Side-chain recognition between a minibinder and a biotin attachment protein

The target was a biotin attachment protein, or possibly one domain of it: MIIDVTVPKWGLTMKDAQIIKWLKNEGDLVEKDEPIAEAASEKITNVINSPVKGKVVKILVQEGETVPVGTVVAQIESE

The starting binder was a three-helix protein of 73 residues: SAARERYREMPELVARLLERNRGVPEGIANAYRAGIRLADRNERAPGLSADDRALFRRQRREYERELARLEAQ

Folding the sequences together gives this model.
Amino acid sequence: MIIDVTVPKWGLTMKDAQIIKWLKNEGDLVEKDEPIAEAASEKITNVINSPVKGKVVKILVQEGETVPVGTVVAQIESE
Amino acid sequence: SAARERYREMPELVARLLERNRGVPEGIANAYRAGIRLADRNERAPGLSADDRALFRRQRREYERELARLEAQ
């Protein structure tokens, strides 16, 4: 089963986030709630976590890119 | 193992988040919360030596103290 990882909204006025650093590569195993990217919106840098245990199968947004809240940035193949 | 290597990345992640959020209290708090979650998961991982488990427990407590200090301000 393929699960989308989206940019979450961690601030009330947040409209987008910049991907600062990917912490995982395609093919990597991840646990539920494990950080997979660092992303910044306004002045706050936070982590984007995997929503499920599984394997990273696709990374869709490059480091340095700014995308809207709710954009799919990665896909996890769930066990 | 790959799982052990992943668990050793926690202090580096926390340090980067603290630096990237310098001067931003909410961001600093989020960095410590991330560290607490990771340390707790790492402490519970199977196959750790007692010394490694104690290391992660000590680190979690340190992050908890720092977060509490920040929130008391």

The site combined nonpolar target residues, including Pro35, Ile44 and Val47, with the acidic Glu31, Asp33, Glu34 and Glu38. The binder's first helix laid Leu13 and Leu17 against target Val47 and paired Arg16 and Arg20 with target Glu38, while its second helix touched the neighbouring target loops. All structures and outcomes described here were computed, and none was measured.

Introducing Val24Asn and Glu66Arg into the binder lowered its predicted affinity. In a binder loop, Val24 had rested against target Lys43, whereas asparagine formed a hydrogen bond to that residue's backbone. Binder position 66 had no lasting contact in either form. The new bond may have repaid too little of the cost of shedding water.

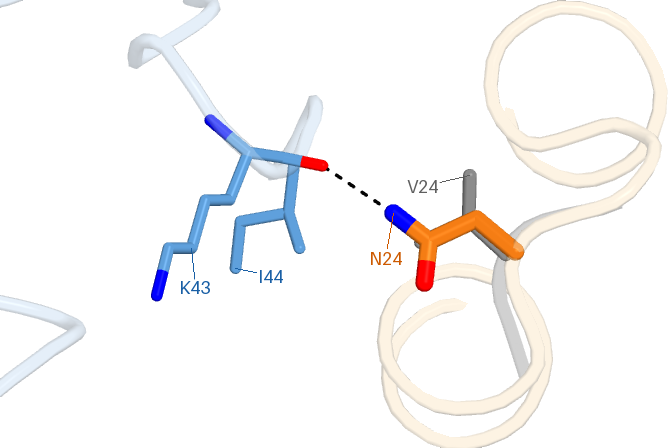
Val24Asn near target Lys43 and Ile44, with the old side chain gray, the new one orange and target residues blue. Only one of the repeated predictions is pictured each time, with dashes for its possible hydrogen bonds; the text goes by what most predictions agree on, which may be fewer bonds.

For the variant with Leu17Arg, Leu38Val and Arg41Leu, predicted affinity fell far below that of the starting design. Binder Leu17 had lain against target Glu38, Thr45 and Val47, and binder Leu38 against target Pro35. No reliable bound arrangement emerged, so the cost of burying a charge at position 17 was only a possible explanation.

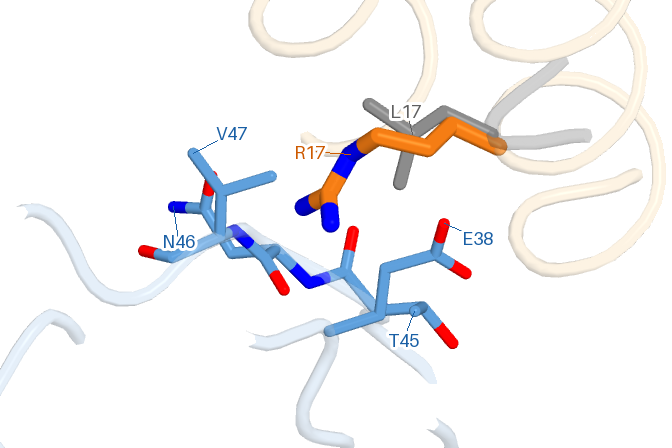
Leu17Arg laid onto the earlier pose, with target Glu38, Thr45, Asn46 and Val47.

Carrying Arg16Gln and Leu17Ser, the binder formed a much weaker modelled interaction than the starting design. It could not be placed on the target with confidence. The replacements removed both a charge that had paired with target Glu38 and the nonpolar bulk beside it, and either loss could have mattered.

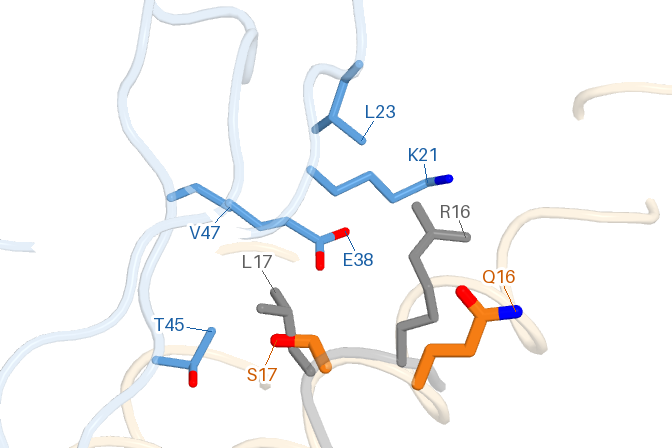
Arg16Gln and Leu17Ser laid onto the earlier pose, with target Lys21, Glu38, Thr45 and Val47.

Our model estimated that Glu5Arg with Ala45Arg boosted binding, and this variant became the best design so far. Unlike alanine, Arg45 reached from a binder loop to form a salt bridge with target Glu31, which binder Arg41 now also leaned against. Binder Arg5 made no steady contact, although both replacements added positive charge that plausibly suited the acidic site.

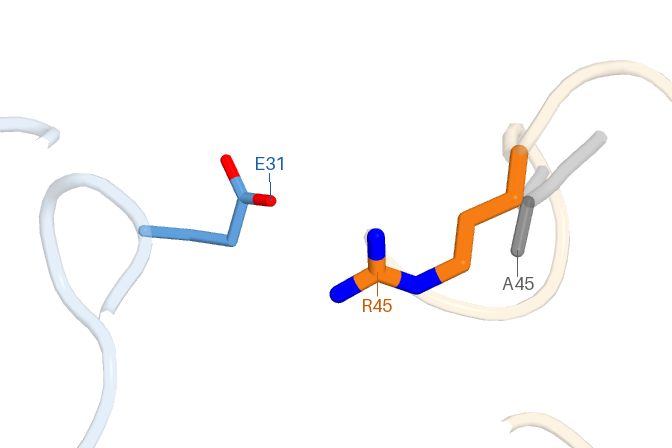
Ala45Arg beside target Glu31.

Introducing Pro11Arg raised predicted affinity further, and it was kept. Neither residue held a contact with the target, but nearby binder Leu13 gained one with target Leu23. Proline lacks the backbone hydrogen that helical bonding requires, so its removal may have steadied the first helix. The added charge may also have helped.

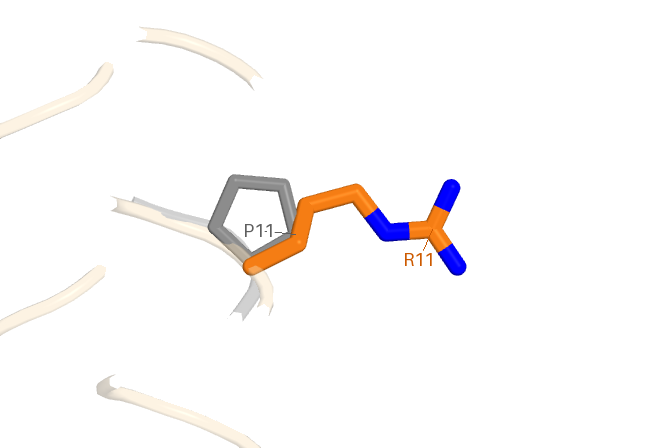
Pro11Arg, with no target residue close enough to be drawn.

For the Leu38Ile and Arg41Ile variant, computed affinity rose above that of the best design so far, and both replacements were carried forward. On the second helix, Ile38 still met target Pro35. Binder Ile41 gave up arginine's salt bridge to target Glu31 and hydrogen bond to the target Lys32 backbone, lying instead against target Glu31 and Glu34. Binder Arg45 gained a salt bridge to the latter, which may have compensated.

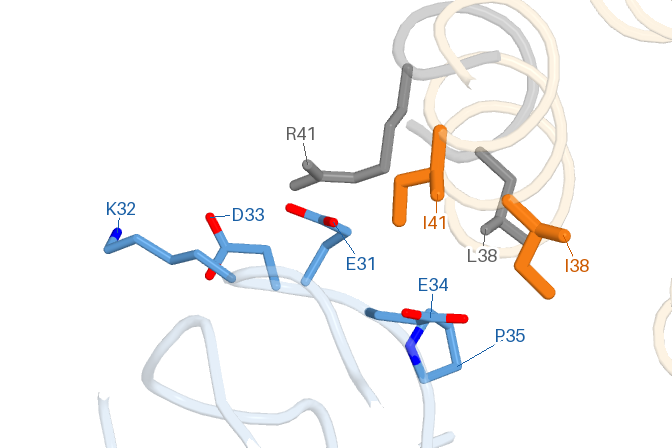
Arg41Ile and Leu38Ile beside target residues Glu31 through Pro35.

Carrying Ala34Ser, Ile38Leu and Leu55Met, the binder formed a stronger predicted interaction and became the best design so far. The restored Leu38 stayed on target Pro35, Ser34 only grazed target Val47 where alanine had packed, and Met55 had no steady contact. On the first helix, Leu13 regained target Pro35 and Leu17 regained target Val47, although Arg20 lost its salt bridge. Better seating of that helix may have accounted for the gain.

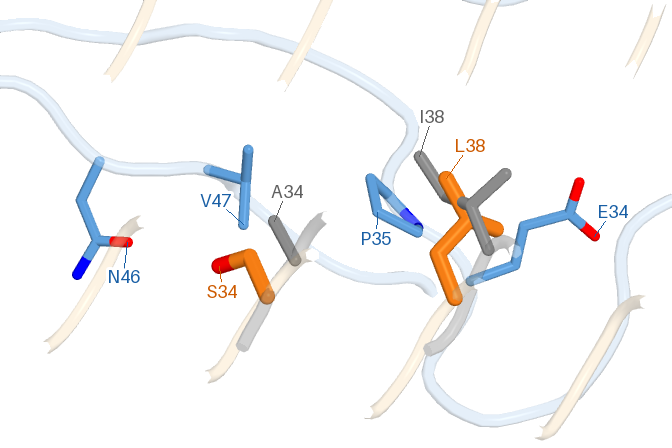
Ala34Ser and Ile38Leu with target Glu34, Pro35, Asn46 and Val47.

Our model estimated that Arg16Asp with Asn21Met greatly diminished binding. Aspartate put a negative charge beside target Glu38, where arginine had formed a salt bridge. Methionine lay against target Ile44 and Thr45 but lost asparagine's hydrogen bond to the Thr45 backbone. Repulsion and the missing bond could both have contributed.

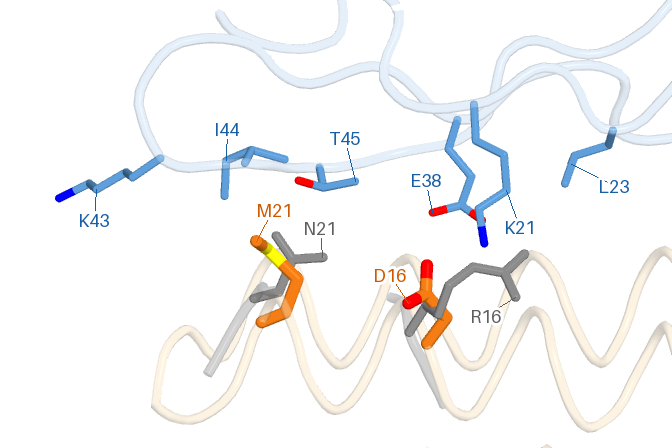
Asn21Met and Arg16Asp with target Lys21, Glu38, Ile44 and Thr45.

Introducing Leu13Asn and Glu26Leu lowered the expected affinity. Binder Leu13 had fitted among target Leu23, Pro35, Glu38 and Val47, a surface that the smaller, polar asparagine scarcely reached. Binder position 26 kept its contact with target Ile44, making lost packing at position 13 the likelier cause.

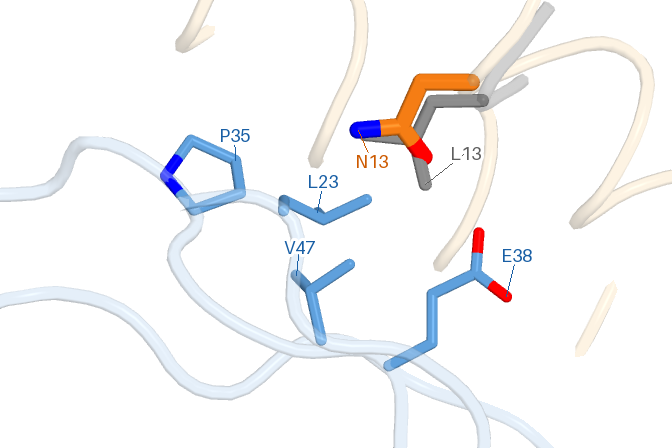
Leu13Asn with target Leu23, Pro35, Glu38 and Val47.

For the Leu13Phe and Arg20Leu variant, predicted affinity fell relative to the best design so far. Phenylalanine kept leucine's nonpolar partners but lost target Glu38, while binder Leu20 met target Thr45 as arginine had. Binder Leu17 parted from target Thr45 and Asn46, and binder Leu38 from target Pro35, suggesting that the pair disturbed neighbouring packing.

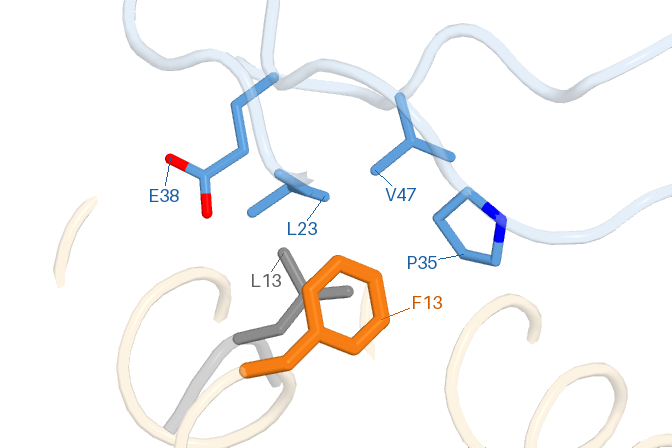
Leu13Phe with target Leu23, Pro35, Glu38 and Val47.

Carrying Leu13Tyr, Arg16Glu and Leu38Val, the binder formed a far weaker modelled interaction than the best design so far. Tyrosine retained target Leu23, Pro35 and Val47, and valine still reached Pro35. Glutamate, however, turned the salt bridge with target Glu38 into a meeting of like charges, a probable penalty shared with the earlier aspartate.

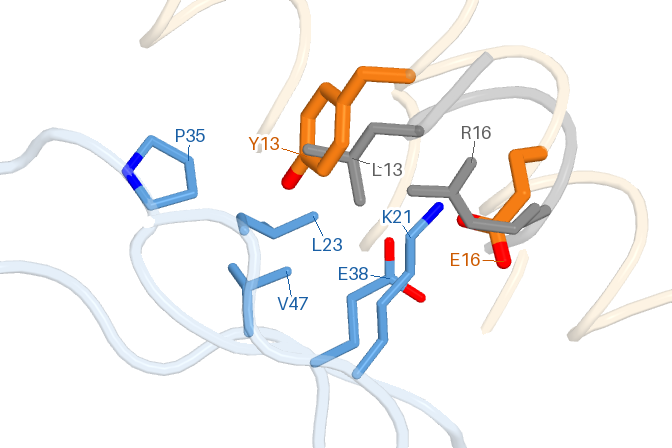
Leu13Tyr and Arg16Glu with target Lys21, Leu23, Pro35, Glu38 and Val47.

Our model estimated that Glu26Asn with Ser34Val left binding about the same, and the pair was not kept. Valine settled on target Val47, which serine had only brushed, while asparagine largely withdrew from target Ile44. Binder Leu17 also lost target Val47, so gains and losses may have cancelled.

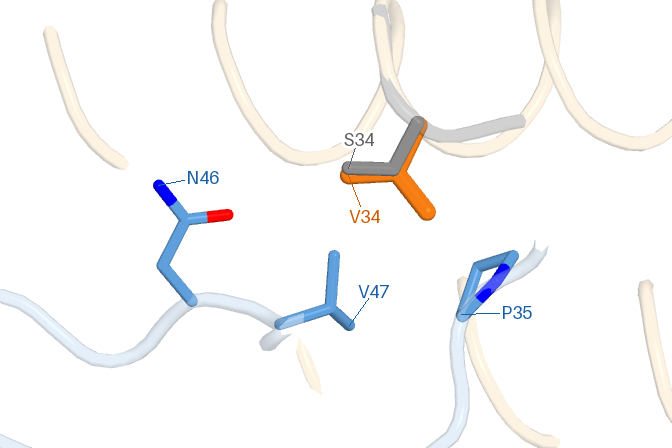
Ser34Val with target Pro35, Asn46 and Val47.

Introducing Leu13Arg and Val24Tyr lowered predicted affinity. Of leucine's partners, arginine retained only target Leu23, and it formed no salt bridge with target Glu38. Tyrosine lay more fully against target Lys43 and Ile44 than valine had, but this apparently could not offset the packing lost around target Pro35 and Val47.

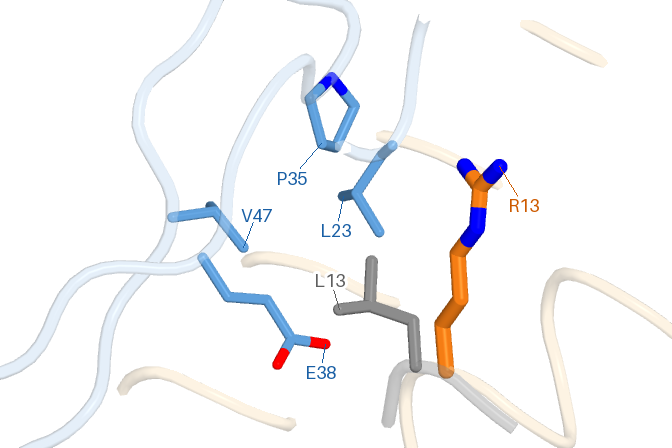
Leu13Arg with target Leu23, Pro35, Glu38 and Val47.

For the Leu17Phe and Val24Lys variant, computed affinity fell steeply. Phenylalanine kept target Thr45, Asn46 and Val47 and added Glu38, while lysine only skimmed target Lys43, so these contacts did not explain the fall. The larger ring may have displaced its neighbours, since binder Leu13 lost target Pro35 and binder Asn21 no longer packed against target Thr45.

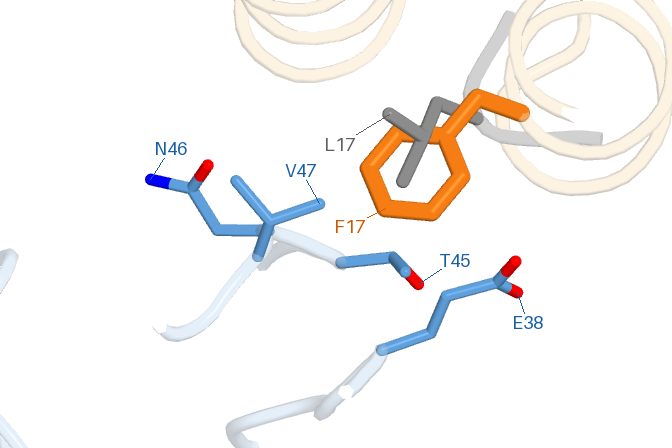
Leu17Phe with target Glu38, Thr45, Asn46 and Val47.

Carrying Leu13Tyr and Arg37Tyr, the binder was predicted to interact far more weakly than the best design so far. The model found no dependable complex from which to read new contacts. Crowding at binder position 13 was one possible cause, and removal of the positive side chain beside target Asp33 was another.

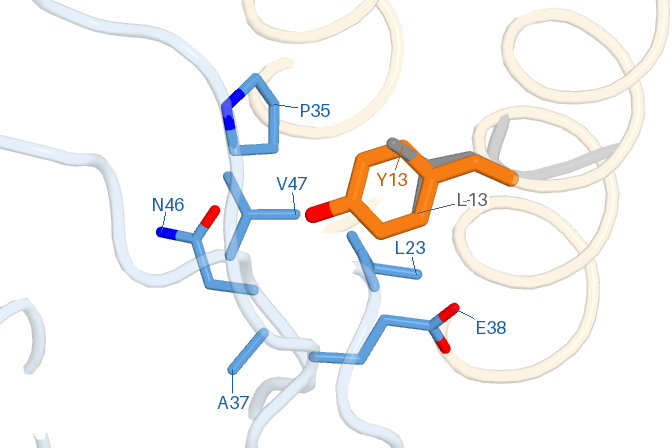
Leu13Tyr laid onto the earlier pose, with target Leu23, Pro35, Glu38 and Val47.

Our model estimated that Leu17Ser with Ser34Tyr sharply diminished binding. Leucine had covered the target strand from Thr45 to Val47, which serine hardly reached. Tyrosine met target Asn46 and Val47, but binder Leu13 lost target Pro35 and Val47. Bulk on the second helix seemed a poor substitute for leucine on the first.

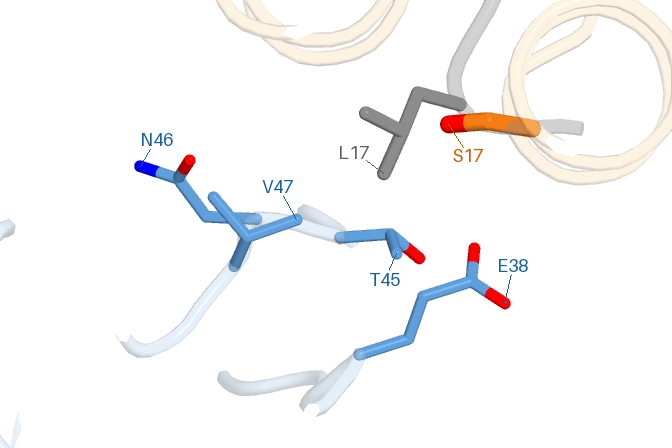
Leu17Ser with target Glu38, Thr45, Asn46 and Val47.

The best design overall carried Glu5Arg, Pro11Arg, Ala34Ser, Arg41Ile, Ala45Arg and Leu55Met. Its interface was modelled with confidence, and its predicted binding was far better than that of the starting design.

Its sequence was: SAARRRYREMRELVARLLERNRGVPEGIANAYRSGIRLADINERRPGLSADDRAMFRRQRREYERELARLEAQ

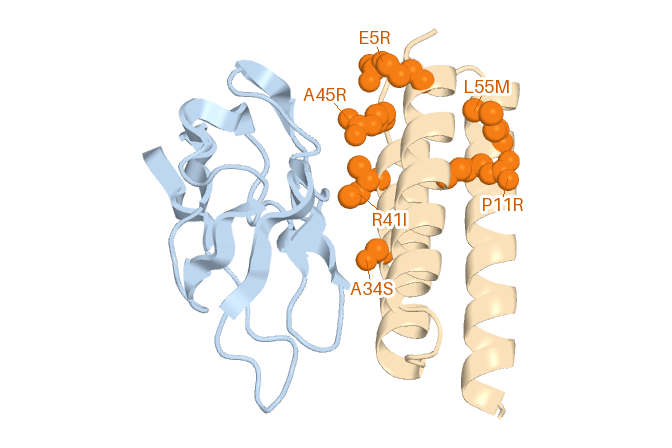
The final complex, with the target pale blue, the binder pale orange and side chains that differ from the start as orange spheres.

The predictions favored leucine at binder positions 13 and 17, covering the target surface around Pro35 and Val47, with leucine or isoleucine at binder position 38 alongside. Around this core they favored binder Arg16 against target Glu38, binder Asn21 bonded to the target Thr45 backbone, and binder Ile41 and Arg45 at the target's acidic loop. They also preferred arginine to proline at binder position 11, the only replacement tested alone, so the other preferences remained inferences from combined changes. On that evidence, the features to avoid in a binder were polar, charged or aromatic side chains at positions 13 and 17, and an acidic side chain at position 16.